# Swapping side chains on a minibinder for a SnoaL-like protein

The target was a bacterial SnoaL-like domain-containing protein.

Target sequence: MTETTARPDFVTKAHDATIEAATHFLETLGRGDMETLMTLWHDDGRLEFPFSPHAQAPVVGIENLRTYFSRTKGYKKPRGFPIKAVHPGADPEWVIIEFHGDLTNTRTGKDYSNEYVVIVQVTNGKVILFREFFDSLKRANEEG

Starting binder: MEERIRAFISEVVAEVVRDADSSEDVDRLGNRAANEVFDQIEASGLDADFDMDAMFYLRNLVYRRAKRAVERARREAE

This is the structural model for those sequences.
Amino acid sequence: MTETTARPDFVTKAHDATIEAATHFLETLGRGDMETLMTLWHDDGRLEFPFSPHAQAPVVGIENLRTYFSRTKGYKKPRGFPIKAVHPGADPEWVIIEFHGDLTNTRTGKDYSNEYVVIVQVTNGKVILFREFFDSLKRANEEG
Amino acid sequence: MEERIRAFISEVVAEVVRDADSSEDVDRLGNRAANEVFDQIEASGLDADFDMDAMFYLRNLVYRRAKRAVERARREAE
Repeated sequence: MTETTARPDFVTKAHDATIEAATHFLETLGRGDMETLMTLWHDDGRLEFPFSPHAQAPVVGIENLRTYFSRTKGYKKPRGFPIKAVHPGADPEWVIIEFHGDLTNTRTGKDYSNEYVVIVQVTNGKVILFREFFDSLKRANEEG
Repeated sequence: MEERIRAFISEVVAEVVRDADSSEDVDRLGNRAANEVFDQIEASGLDADFDMDAMFYLRNLVYRRAKRAVERARREAE
């Protein structure tokens, strides 16, 4: 009908595929399923933390991403990342997601939470960029 | 910084500079160097008292040093 001709089907399907990949990725991350998570990354995937008060370096490439998540598992454990909003980009490979994150610091046993915005790029069904923004002051005040 | 950790960093950075393919992404190389240093730290038990801030600090330090060393070596080879 006339609503379906406002945007070509291949553009709509590309947006939907990006949203599905990005939300599945975030849900997988939020339950701590690292084996499944590695299957969702592009081989050249890039993880970034622009607002990290600890100047966290980007993590680039599947081999480095695997090690990164394996090691961070020894320091913090996610308890869930409920999604607040999903904003598809003008380019169908891009989506912005707002979410709340609950984690436990495994070394101290203390709970930590934050509010997040992530910019995600999906290509060929895989996440190739995960650029994570959070409240830097709250992270800086977290023990550990 | 613990002297053995400093030695691990120097050894790994030199190895990465020596062995890196000239076309390899320097960010991936920096990450690899950090991973290799942490492999040695863990095998030596030197991470027993690390919190997440200490882990990120050392990873970032190794990453930056390895990147700069590789970039310098590539410029000098031109």

All structures and binding outcomes here were predicted by computer, and none was measured.

## Helix 2 and the following loop

The first mutant combined E42M and F50H, and predicted affinity decreased. Binder E42 had formed a salt bridge with target R71, and the backbone of F50 had hydrogen-bonded to target R107. Neither replacement held a steady contact, and new salt bridges elsewhere apparently did not compensate.

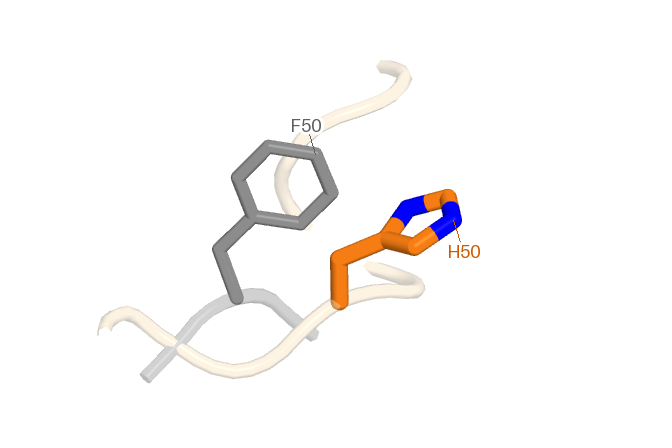
F50H, with the old binder laid onto the new pose, the old side chain gray and the new orange; target residues, blue in close-ups, are too distant to appear. Throughout, dashed lines are the polar contacts of just the one model drawn; some don't hold up in repeat predictions, and the text doesn't count them.

R32N with D51N was predicted to be harmful. Binder N32 gained a hydrogen bond to target N64, but position 51 stopped packing against target G144, and binder R28 lost its hydrogen bond to the backbone of target D43. The starting design remained the incumbent.

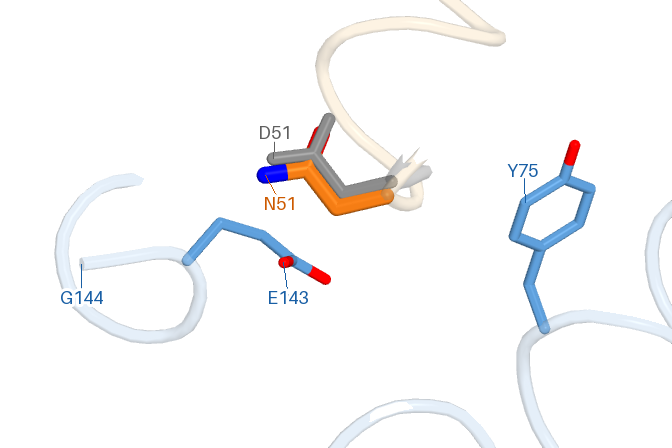
D51N beside target Y75, E143 and G144.

## Helix 3, from target A55 to Y75

With N60S and R64Y, predicted affinity increased. Binder N60 had hydrogen-bonded to the backbone of target A55; the shorter serine bonded to that of A57 as well. Tyrosine packed against target A57, where the arginine had found no lasting partner. Both swaps plausibly improved the fit to this loop, and the mutant became the incumbent.

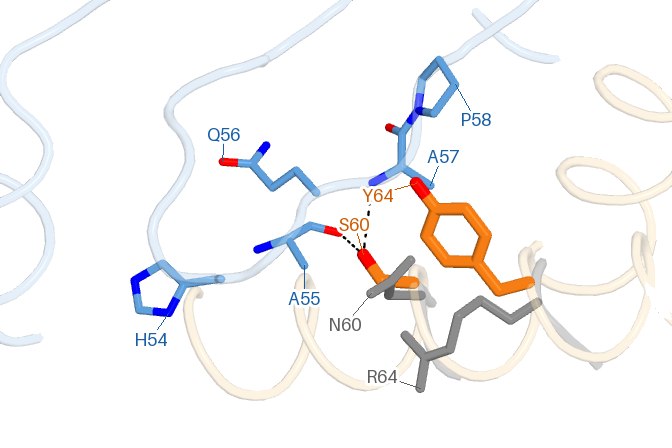
N60S and R64Y along target H54 to P58.

The combination of E42Q, S60M, Y63M and Y64F was predicted to be very harmful. Neutral Q42 gave up the salt bridge to target R71, and M60 lacked serine's hydroxyl for bonding to the target backbone. Binder M63 kept target A57 but lost P58, while F64 made no stable contact.

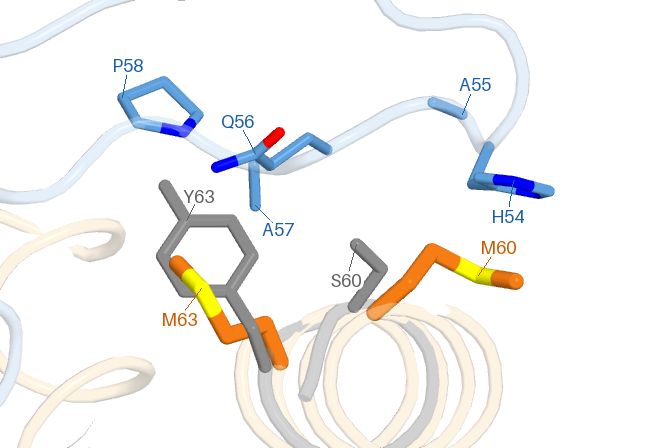
S60M and Y63M along target H54 to P58.

M55F and V70L together increased predicted affinity and were carried forward. Binder M55 had packed against target T72 and Y75, and the broader phenylalanine also reached R71. Position 70 had no steady target contact before or after, so the ring is the likelier cause, although it was not tested alone.

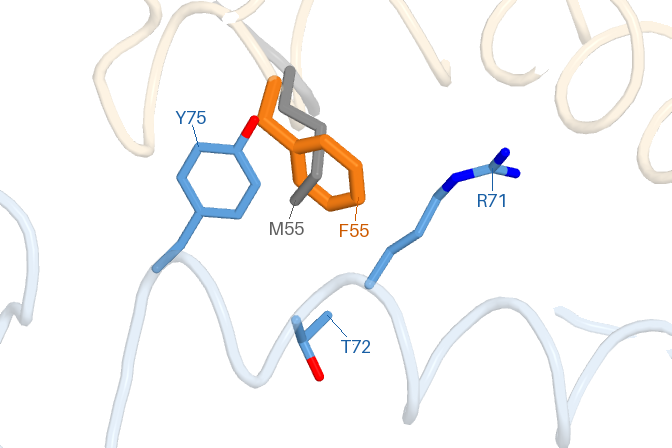
M55F with target R71, T72 and Y75.

## Helix 2 and the target's charged residues

For R28M, R32Y, M52K and F56Y, predicted affinity decreased sharply. The mutant could not be placed on the target with confidence, so only the old contacts offer clues. Binder R28 had bridged to target D44 and E63, which methionine cannot do, and M52K put a positive charge where the binder had packed against target Y75 and K76.

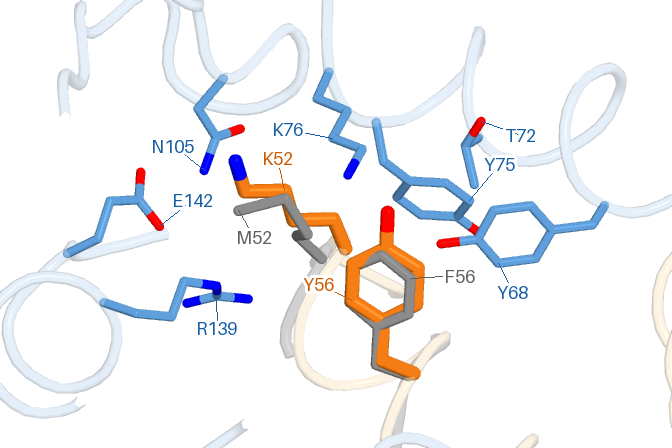
F56Y and M52K, laid onto the earlier design's pose, near target Y68, T72, Y75, K76 and R139.

D27Q, R28Y, F38R and F55L were predicted to be strongly harmful as a set, again leaving no reliable binding geometry. The swaps removed the charges that had paired with target R46, D44 and E63, along with the rings that had rested against target R71. An arginine at binder position 38 may also have repelled R71.

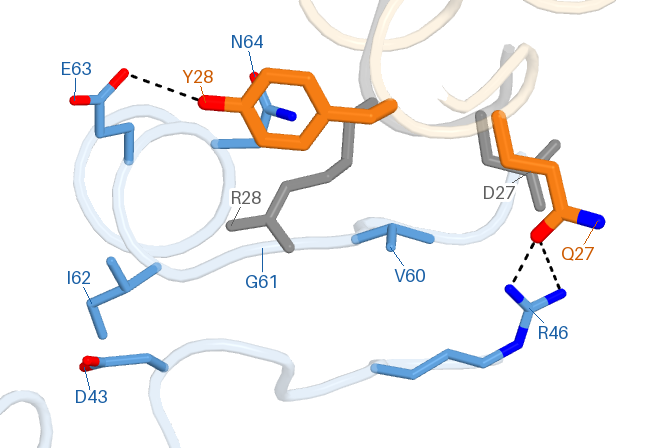
R28Y and D27Q near target D43, R46, V60 and E63.

Combining D25R, N35A, D39E and F55L brought a large decrease in predicted affinity. Binder R25 sat near the like charge of target R46, and A35 lost the hydrogen bond to target N64. E39, though still acidic, only grazed target R71, and L55 retained Y75 alone of the ring's target partners.

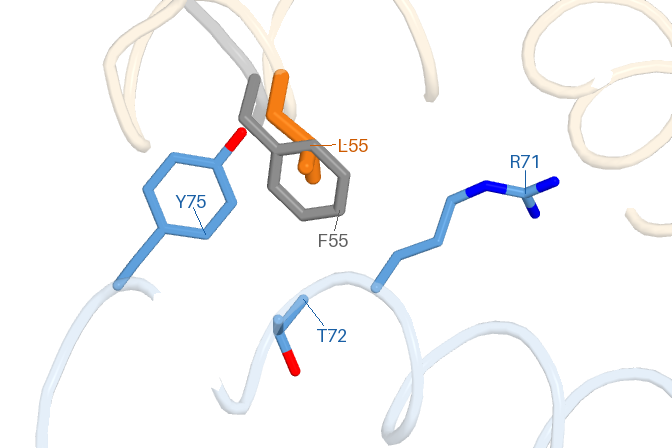
F55L with target R71, T72 and Y75.

The mutant carrying D27S, R28L, F38W and R59Y also had much lower predicted affinity. Binder positions 27 and 28 lost their salt bridges, with L28 keeping only a backbone hydrogen bond to target N64. W38 still packed against target R71, while Y59 traded a hydrogen bond to the backbone of target A57 for packing.

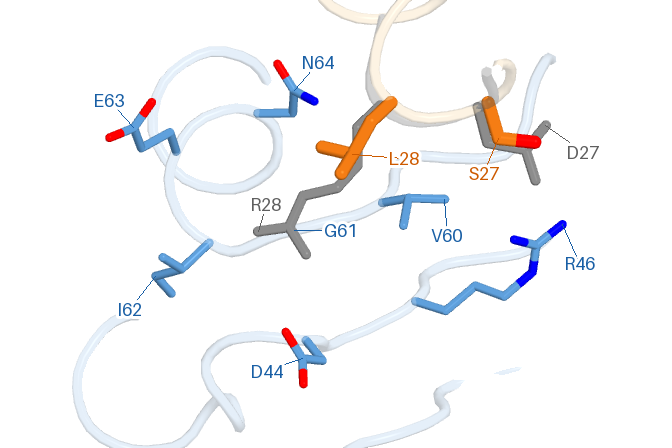
R28L and D27S near target D44, R46, V60 and E63.

D27E, R32S, N35Y and S60A decreased predicted affinity greatly. Binder E27 preserved the bridge to target R46, and S32 gained a hydrogen bond to target N64. However, Y35 replaced its hydrogen bonds to target N64 and R71 with packing, and A60 could not bond to the target loop as serine had. The added bulk apparently could not make up for the polar losses.

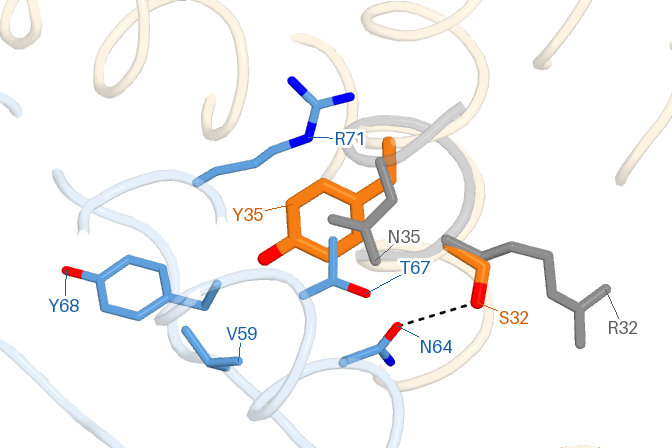
N35Y and R32S with target N64, T67, Y68 and R71.

The pair R28E and N31D was predicted to be highly harmful. Reversing the charge at binder position 28 removed the bridges to target D44 and E63, and probably introduced repulsion. D31 kept a hydrogen bond to the backbone of target V60 but lost the one to P58, consistent with aspartate lacking asparagine's side-chain donor.

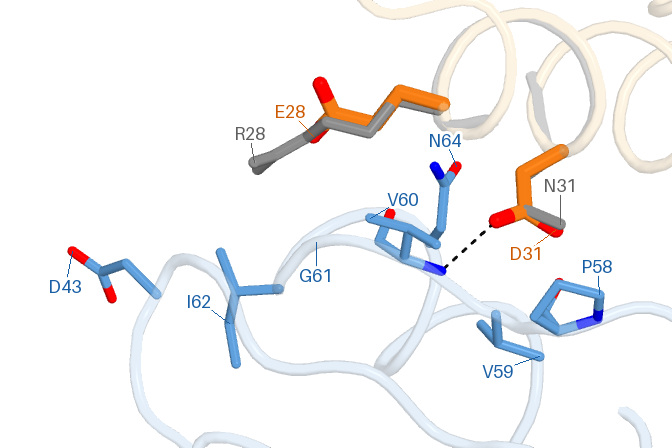
R28E and N31D near target D43, P58, V60 and N64.

## The start of helix 3

When R32K, M52F, F56V and Y57M were introduced, predicted affinity increased. Binder F52 kept methionine's packing against target Y75 and K76 and extended it to R139, while M57 reached target H54, a contact the tyrosine had lacked. The smaller V56 retained only target Q56, but binder F55 picked up target Y68 while releasing T72. K32, like the arginine, scarcely met target N64. No single swap can be credited for this repacking, and all four passed into the new incumbent.

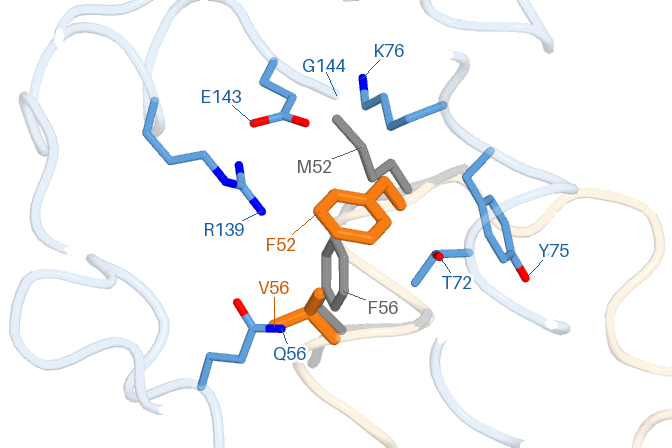
M52F and F56V with target Q56, Y75, K76 and R139.

F55W with Y64R was predicted to be harmless, though no improvement, and the incumbent stayed. Tryptophan added target T72 to the ring's contacts, while binder F38 lost target R71. Binder R64 kept the tyrosine's hydrogen bond to the backbone of target A55 but not its packing on A57. Gains and losses may have cancelled.

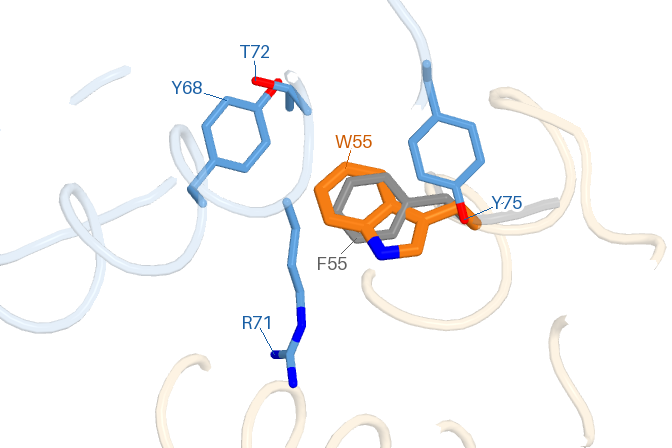
F55W with target Y68, R71, T72 and Y75.

D53G and V56N left predicted affinity essentially unchanged and were not kept. Glycine gave up the aspartate's contacts with target H54 and its salt bridge to R139, but made a backbone hydrogen bond with target E143. Binder N56 added a hydrogen bond to target Q56. That salt bridge therefore looked replaceable, at least in this combination.

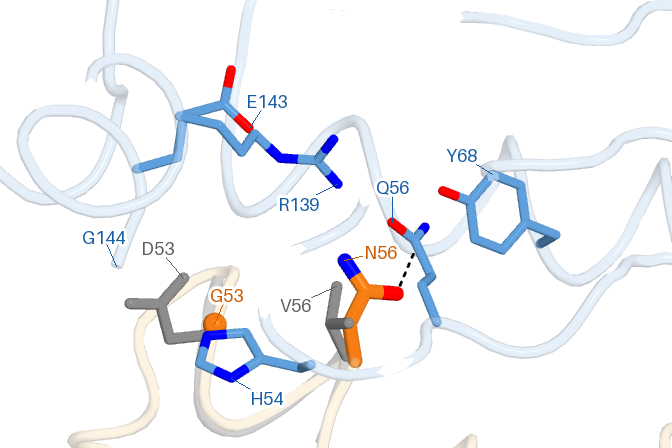
D53G and V56N with target H54, Q56, R139 and E143.

## Target R71 and the surrounding surfaces

R28D, E42Y, F55A and S60A produced a steep decrease in predicted affinity. Binder D28 lost the bridges to target D44 and E63, and Y42 merely packed against target R71 where glutamate had paired with its charge. The alanines only brushed the surfaces that the ring and the serine had engaged.

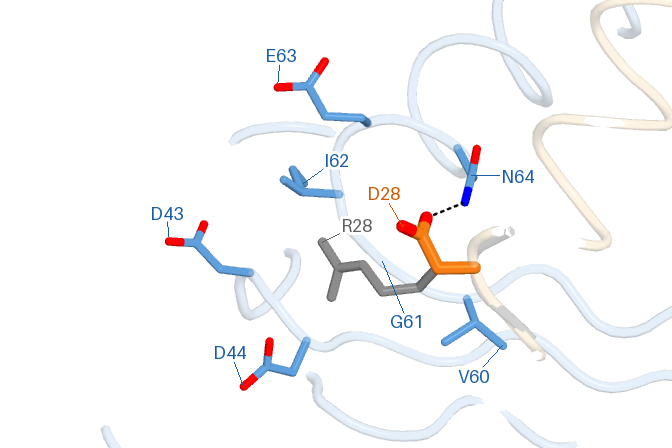
R28D near target D43, D44, E63 and N64.

D25S plus S60P was predicted to be harmful. Binder D25 had made little contact, so the proline is the likelier cause. It packed against target A55 but lost serine's hydrogen bond to the backbone of target A57, and it may have strained helix 3.

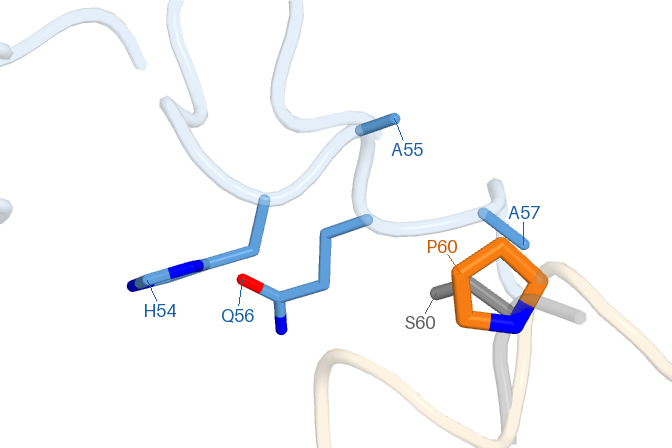
S60P beside target H54 to A57.

After F50Q and F55A, predicted affinity decreased substantially. Binder Q50 lost the backbone hydrogen bond to target R107, and A55 was too short to pack against target Y68, R71 and Y75. Binder R28 and E42 also lost their bridges to target E63 and R71, suggesting that the disturbance spread.

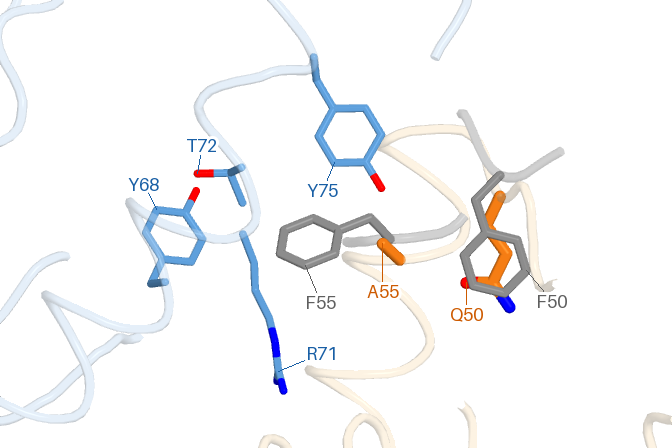
F55A and F50Q with target Y68, R71, T72 and Y75.

N35H, F38L, E42D and F55W decreased predicted affinity. Tryptophan again packed broadly, but binder H35 lost the hydrogen bonds to target N64 and R71, and the smaller L38 and D42 hardly reached R71. Since W55 had been tolerated in another mutant, the helix 2 swaps were probably responsible.

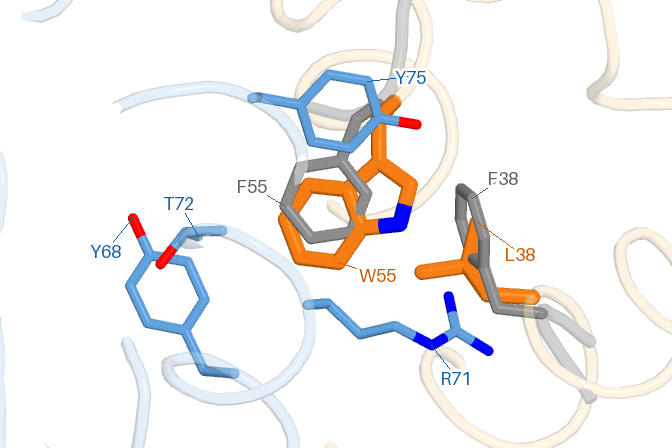
F55W and F38L with target Y68, R71, T72 and Y75.

## What this target wants

The best design carried R32K, M52F, M55F, F56V, Y57M, N60S, R64Y and V70L. Its interface was confidently modelled, and its predicted affinity was far above that of the start.

Final binder: MEERIRAFISEVVAEVVRDADSSEDVDRLGNKAANEVFDQIEASGLDADFDFDAFVMLRSLVYYRAKRALERARREAE

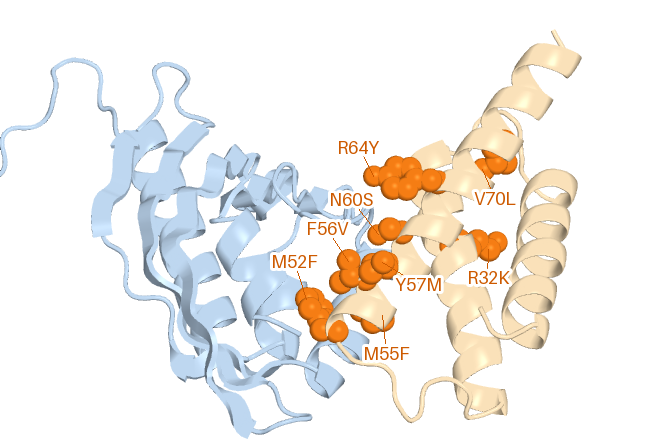
The final complex, with the target pale blue, the binder pale orange and side chains that differ from the start as orange spheres.

Every mutant carried several swaps, so the preferences at single positions are inferred. On binder helix 2, the predictions favor an acid at 27 for target R46 and arginine at 28 for target D44 and E63. They favor asparagines at 31 and 35 for hydrogen bonds to the target's P58–V60 backbone and N64. Target R71 was best served by binder F38, D39 and E42, a ring and acids of suitable reach.

On binder helix 3, they favor phenylalanine at 52 and an aromatic at 55, both against target Y75 and its neighbors. Along the target's H54–P58 loop, they favor serine at 60 for backbone hydrogen bonding, with M57, R59, Y63 and Y64 alongside. Binder positions 53, 56 and 64 allowed some variation.

The predictions argue against neutralizing or reversing binder R28, shrinking F55, removing the hydroxyl of S60, or replacing N35, E42 or F50. They also discourage placing positive charge beside target R46 or R71.